# Editing a minibinder against a bacterial flavin reductase

The target is a bacterial flavin reductase, a type of enzyme that reduces flavin cofactors. The site examined here combines helices, strands and loops, with aromatic side chains lying among polar and charged ones.

Target sequence: MTQLPDMTQVFDTMRSGLAIVTTAYRRKPAGCTTTWISRVSFEPPLVAVFLSPQRGTLEMIRKGKRFAINFLGEDGLALARQFGFSSGADKFADVQYETGQTGAPILRAAVSYLDCRLERIEKFGDHEMVLGKVQHAAIQRPDAPAVYDPATFFLNGERAESANEAHHG

The binder has 73 residues and meets the site mainly through its third and fourth helices and the loop leading into the third.

Starting binder sequence: GDIDLDDLDELEDNIDDSNLSPPELYKEIEDAIGPDNKDYTGDIMHDAVYRSPKYAKAGIKLIKKLYKKYKKR

Predicted structure:
């Protein structure tokens, strides 16, 4: 008989950054918000993100064989919500980006980025590890990178949204 | 196809009484979003569902807000 404890409080102690993974295939961009990011190797310079297999971004990475990790600052919560809860070309319509060396979009709003060639994708339970070799990296803005806080991300937006809907409704 | 906002509203309203497990609730959200919009549920929404019904409701509200924003265009 296995009783697993409620791990939510323990996982809340894991500190992570807040990033948007971007890619492109046949001139179509894709991207999604992630906080499951890790450095993997110094030499060669490898990084990994972990993405759900149901995501169109993952399939676009598989086809295009490149991706960028766009690290956000504290002023990037709205953009992170946009890429976390929408997809397809609509999320890029209002977003400024440049094409990176690999062809992956580099978001202008990012504090810094890692522009990667895909090394491999491998399944681990309900997520896929997306391993990349860094081809180019830069700091774009002097702002401090964000630390992901689920309460701020999910709950503060709801309070502000409820007040706004009352005025329009 | 478009996201069925009425399905999302109903799901959000009934979460507390549904007795759905996190994977069951996530599937219901994906079904309401539909196969043409499979990217809308991203890993952040997946995280919300596994944290609590409170976070899941907040995530559904964000999906609806962003969908309405882009549909106005």
């Amino acid at each position: 008989m296995t009783q697993l404890p409620d791990m939510t409080q323990v996982f809340d102690t894991m500190r992570s950054g807040l990033a948007i993974v971007t890619t492109a295939y046949r001139r179509k961009p894709a991207g999604c918000t992630t906080t499951w990011i890790s450095r993997v190797s110094f030499e060669p310079p490898l990084v990994a993100v972990f993405l759900s297999p149901q995501r169109g971004t993952l399939e676009m990475i598989r086809k295009g064989k490149r991706f960028a990790i766009n690290f956000l600052g504290e002023d990037g919560l709205a953009l992170a919500r946009q890429f976390g809860f929408s997809s397809g070309a609509d999320k890029f319509a209002d977003v400024q980006y440049e094409t990176g060396q690999t062809g992956a979009p580099i978001l202008r709003a990012a504090v810094s980025y890692l522009d990667c060639r895909l090394e491999r994708i491998e399944k681990f339970g309900d997520h896929e590890m997306v391993l990349g070799k860094v081809q180019h990296a830069a700091i774009q803005r002097p702002d401090a990178p964000a630390v992901y806080d689920p309460a701020t991300f999910f709950l503060n937006g709801e309070r502000a949204e409820s007040a706004n809907e009352a005025h329009h409704g | 196809g478009d996201i069925d906002l009425d399905d999302l509203d109903e799901l959000e309203d009934n979460i507390d009484d549904s007795n759905l497990s996190p994977p069951e609730l996530y599937k219901e959200i994906e079904d309401a979003i539909g196969p043409d919009n499979k990217d809308y549920t991203g890993d952040i929404m997946h995280d919300a569902v596994y944290r609590s019904p409170k976070y899941a409701k907040a995530g559904i509200k964000l999906i609806k807000k962003l969908y309405k924003k882009y549909k106005k265009r």

All structures, and every gain, loss or lack of change described here, come from computation rather than measurement. Each round edits the running best, initially the starting binder, and is compared with it.

## The fourth helix and the loops flanking the third

Round 1 puts phenylalanine in place of the binder's Lys65, and predicted binding is essentially unchanged. The lysine, in the fourth helix, has no lasting contact with the target. The ring reaches the target's Glu161 and Glu165, but acidic residues plausibly offer it little hydrophobic surface. The edit is not kept.

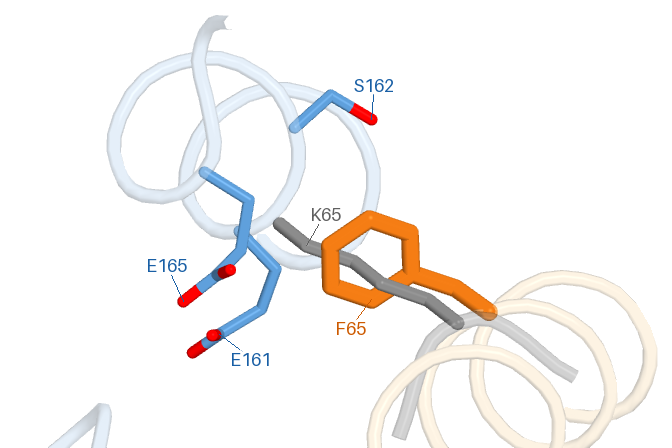
Phenylalanine in place of binder Lys65 near target Glu161, Ser162 and Glu165, with the old side chain gray, the new one orange and target residues blue. The close-ups each come from a single predicted structure, whose polar contacts are dashed; the text follows the consensus of the predictions, so the two can differ.

Round 2 combines histidine in place of Gly42 with tryptophan in place of Tyr50, and the pair is predicted to make little difference to binding. In the loop, the glycine only grazes target Gly84, whereas histidine rests against it and hydrogen-bonds to target Arg55. In the third helix, either ring at position 50 merely brushes target Thr8, which binder Arg51 now touches. Neither edit is carried forward.

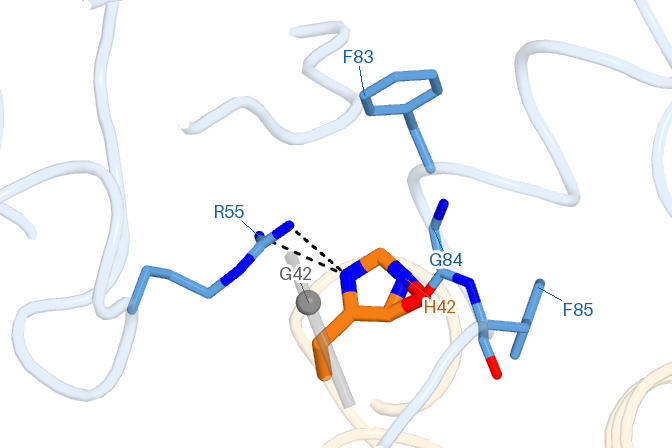
Histidine in place of binder Gly42, with target Arg55, Phe83, Gly84 and Phe85.

In round 3, glycine in place of the binder's Ser52 is predicted to improve binding. Neither residue keeps contact with the target, so the contacts do not readily explain the gain. Binder Arg51 picks up target Thr8, but it also does so in round 2 without benefit. Glycine allows unusual backbone angles and may ease the turn between the third and fourth helices. This design becomes the running best.

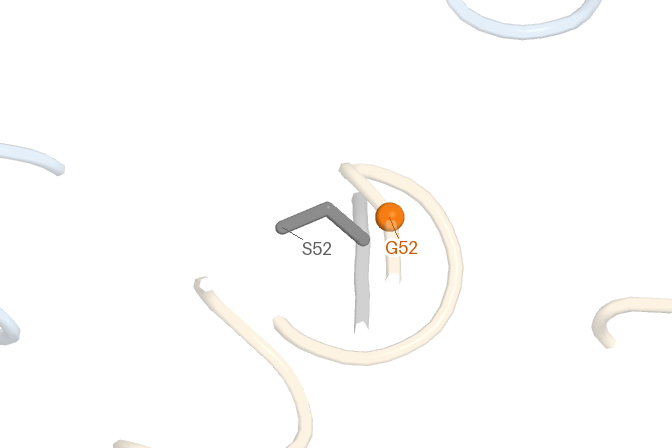
Glycine in place of binder Ser52, with no target residue near enough to be drawn.

Round 4 introduces tyrosine in place of Leu66 and phenylalanine in place of Tyr70, which together are predicted to improve binding. Both lie in the fourth helix. Tyr66 retains the leucine's contacts with target Gln82 and Phe85 and extends to Arg81. Phe70, lacking a hydroxyl, gives up a hydrogen bond to target Gln82 but still lies against that residue and Asp90, exchanging Lys91 for Ser86 and Ala93. Binder Ile44 loses target Thr33. The rings may cover this surface more closely, though neither edit can be credited alone. Both enter the running best.

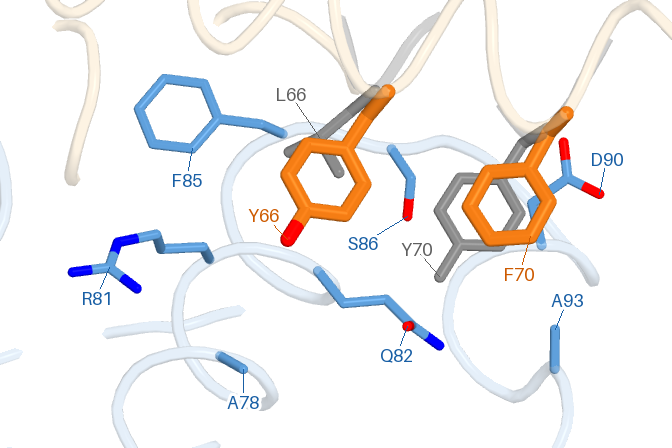
Tyrosine in place of binder Leu66 and phenylalanine in place of Tyr70, with target Ala78, Arg81, Gln82, Phe85, Ser86, Asp90 and Ala93.

## The third helix and its approach loop

Valine in place of Asp43, in round 5, leaves predicted binding about level. The aspartate, in the third helix, sits against target Leu51 and Ser52 and hydrogen-bonds to the serine. Valine meets target Trp36 instead, keeping a hydrogen bond to that serine through its own backbone. Nearby, binder Ile44 regains target Thr33 and loses Gly84. Nonpolar contact may roughly offset the lost polar bonding, and Asp43 stays.

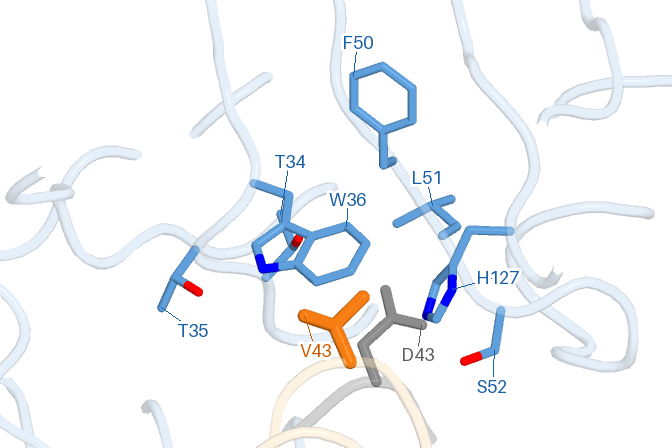
Valine in place of binder Asp43, with target Thr34, Thr35, Trp36, Phe50, Leu51, Ser52 and His127.

Round 6 tries asparagine in place of Asp47, with no appreciable effect on predicted binding. The aspartate hydrogen-bonds to target Tyr148, while the neutral amide loses that bond and only skims Trp36. Elsewhere, binder His46 meets target Asp126, and binder Lys65 forms a salt bridge with target Glu161. Either the original bond matters little or these contacts compensate. The edit is set aside.

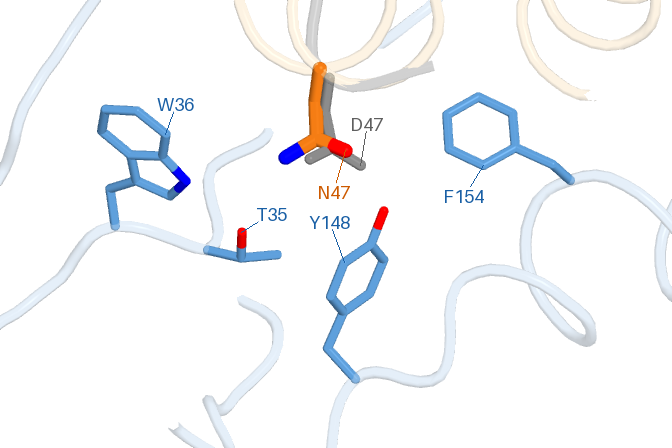
Asparagine in place of binder Asp47, with target Thr35, Trp36, Tyr148 and Phe154.

With glutamate in place of Lys38 and leucine in place of Asp39, round 7 is predicted to bind about as well as the running best. Loop position 38 moves from a faint touch on target Arg55 to contact with Gly88. Position 39 loses target Ser87 and Lys91, a polar setting that offers leucine little. The effects could be small or could cancel, and neither edit is retained.

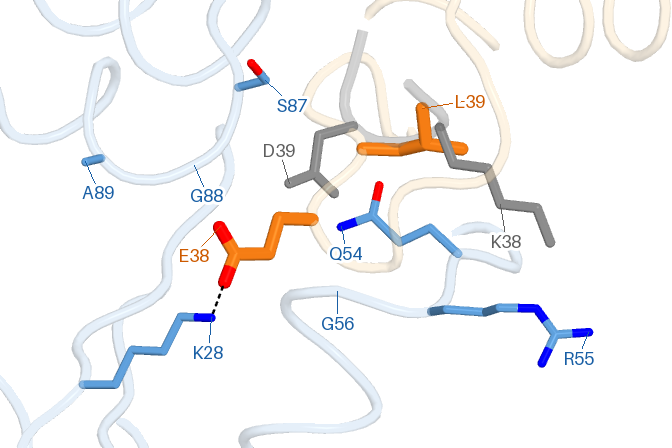
Glutamate in place of binder Lys38 and leucine in place of Asp39, with target residues including Arg55, Ser87 and Gly88.

Round 8 places tryptophan in place of Tyr40, and the binding prediction hardly moves. The tyrosine, in the same loop, lies along target Phe85, Ser86 and Ser87. Tryptophan keeps Phe85 but leaves the serines, hydrogen-bonding to the backbone of target Gly84 and, through its own backbone, to target Arg55. This looks like an even exchange, and Tyr40 remains.

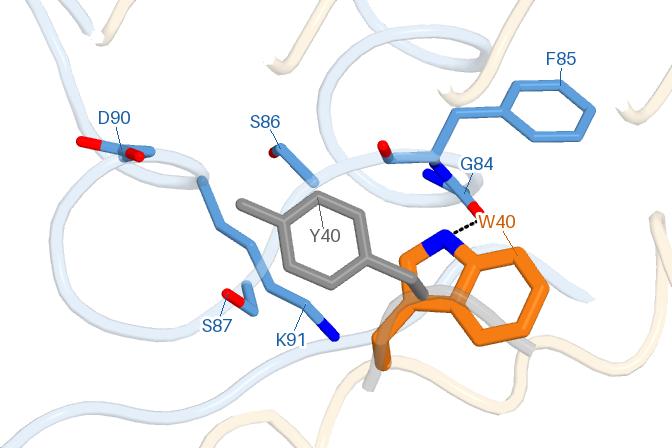
Tryptophan in place of binder Tyr40, with target Gly84, Phe85, Ser86, Ser87, Asp90 and Lys91.

In round 9, tyrosine in place of His46 is predicted to be neutral for binding. From the third helix, the histidine only just reaches target Ser52, Asp126 and His127. Tyrosine settles against the latter two and hydrogen-bonds to Asp126, while binder Tyr40 loses target Phe85. Polar bonds often gain little because they replace bonds to water, which may apply here. The edit is dropped.

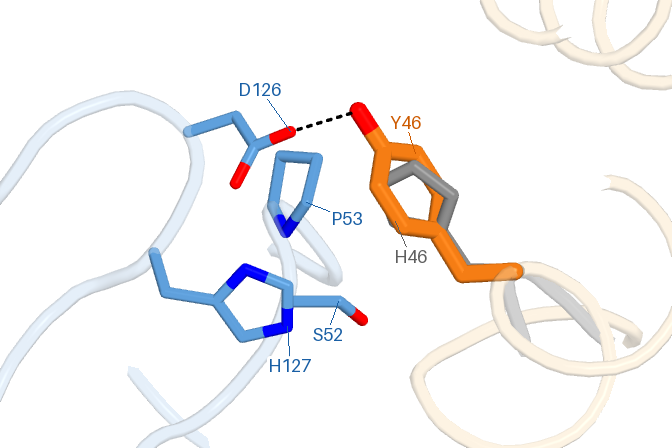
Tyrosine in place of binder His46, with target Ser52, Pro53, Asp126 and His127.

## The aromatic patch and its margins

Methionine in place of Ile44, the edit of round 10, is predicted to improve binding. From the third helix, the isoleucine contacts target Gly84, Phe85, Tyr148, Phe153 and Phe154. Methionine gives up Gly84 and Phe154, keeps the other rings and reaches Thr33 and Thr35, while binder His46 gains a hydrogen bond to target Ser52. A longer, unbranched hydrophobic chain probably fits this recess better. The design takes over as the running best.

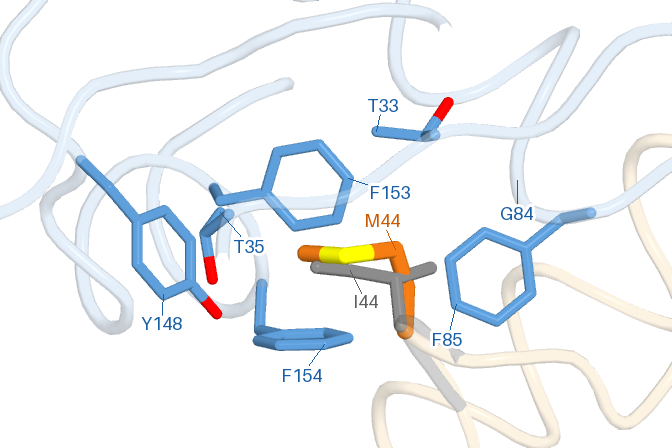
Methionine in place of binder Ile44, with target Thr33, Thr35, Gly84, Phe85, Tyr148, Phe153 and Phe154.

Round 11, with alanine in place of Gly59, yields much the same predicted binding. The added methyl group in the fourth helix turns a marginal approach to target Phe85 and Phe154 into direct contact. Binder Met44 meanwhile gains target Phe154 and loses Thr35, so filling this space may simply redistribute the packing. Gly59 is retained.

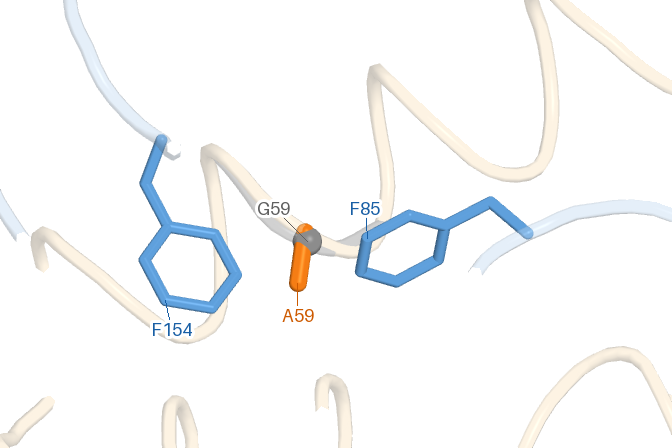
Alanine in place of binder Gly59, with target Phe85 and Phe154.

Round 12 returns to phenylalanine in place of Lys65, now on the updated running best, and predicted binding holds steady. The lysine here grazes target Glu158, and the ring lies against Glu161. As in round 1, the aromatic group finds acidic surroundings that seem to offer it little, and it is not adopted.

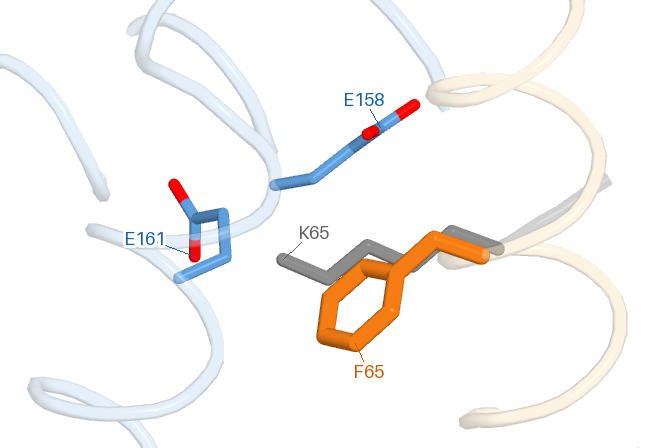
Phenylalanine in place of binder Lys65, with target Glu158 and Glu161.

For glutamine in place of His46, in round 13, the predicted change in binding is negligible. The amide preserves the histidine's hydrogen bond to target Ser52 and adds a bond to Asp126. Together with round 9, this suggests that bonding to Asp126 brings little net benefit. His46 stays.

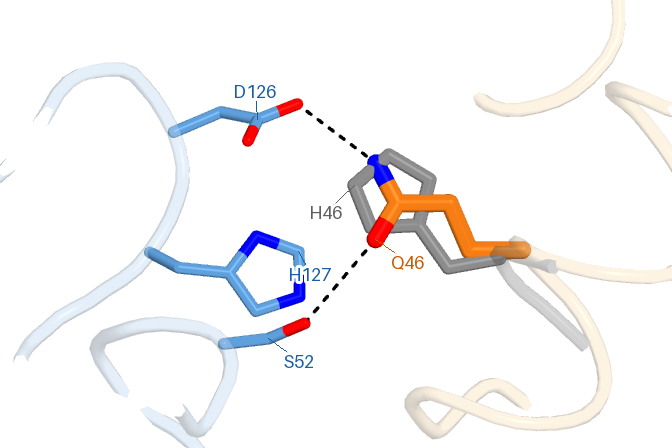
Glutamine in place of binder His46, with target Ser52, Asp126 and His127.

Round 14 tests methionine in place of Leu62, which is predicted neither to improve nor to impair binding. The leucine, in the fourth helix, already rests on target Phe85 and Phe154. Methionine adds Arg81 and Phe153, while binder His46 loses its hydrogen bond to target Ser52. Either hydrophobic chain appears adequate, and the leucine is kept.

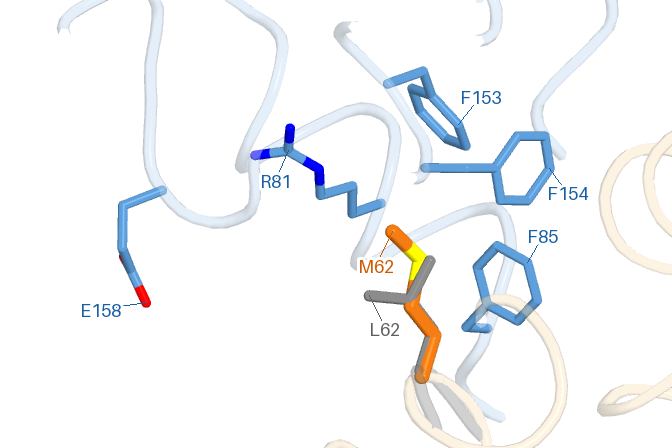
Methionine in place of binder Leu62, with target Arg81, Phe85, Phe153, Phe154 and Glu158.

In round 15, methionine in place of Lys65 leaves predicted binding where it was. The lysine's slight touch on target Glu158 disappears, and methionine finds no stable partner. The position seems peripheral to the interface, and the edit is not carried forward.

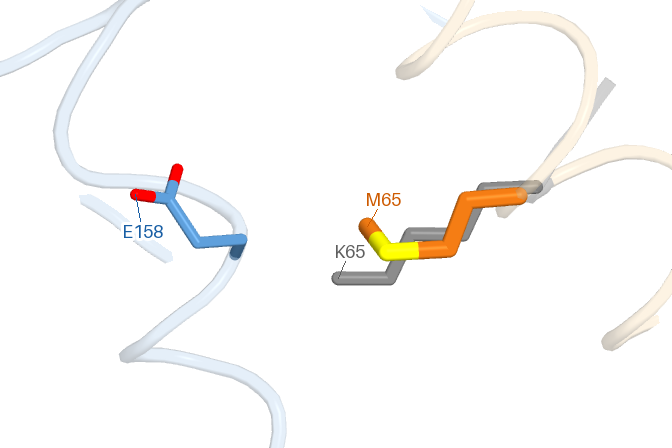
Methionine in place of binder Lys65, with target Glu158.

## What the target wants from a binder

The best design overall comes from round 10 and carries Met44, Gly52, Tyr66 and Phe70. It is predicted to bind far better than the starting binder, and its interface is modelled with confidence.

Final binder sequence: GDIDLDDLDELEDNIDDSNLSPPELYKEIEDAIGPDNKDYTGDMMHDAVYRGPKYAKAGIKLIKKYYKKFKKR

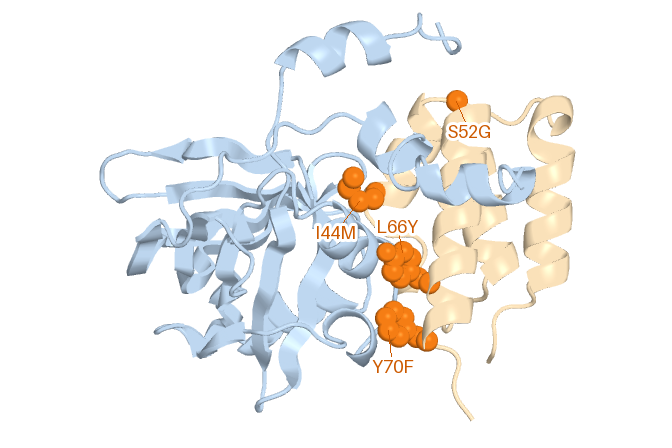
The whole final complex, with the target pale blue, the binder pale orange and side chains that differ from the start as orange spheres.

The predictions favor hydrophobic cover for the target's aromatic patch of Phe85, Tyr148, Phe153 and Phe154. Binder position 44 does better with flexible methionine than with branched isoleucine, and position 62 accepts leucine or methionine. Binder Tyr40, Met45, Ala48, Tyr55, Ala58 and Ile63 complete the cover, though only Tyr40 among them is varied. Beside the patch, the favored arrangement pairs binder Tyr66 and Phe70 around target Gln82. Glycine is preferred at binder position 52, apparently for its backbone freedom.

Polar partners surround this core: binder Asp43 and His46 bond to target Ser52, binder Asp47 to target Tyr148, and binder Arg51 to target Asp12. The alternatives tried at positions 43, 46 and 47 are tolerated without predicted gain.

No round is predicted to impair binding, so what to avoid is mainly unproductive change: hydrophobic residues at binder position 65 beside the target's glutamates, extra hydrogen bonds to target Asp126, and added bulk at binder positions 40 and 59. In these predictions, a new contact does not by itself make a better binder.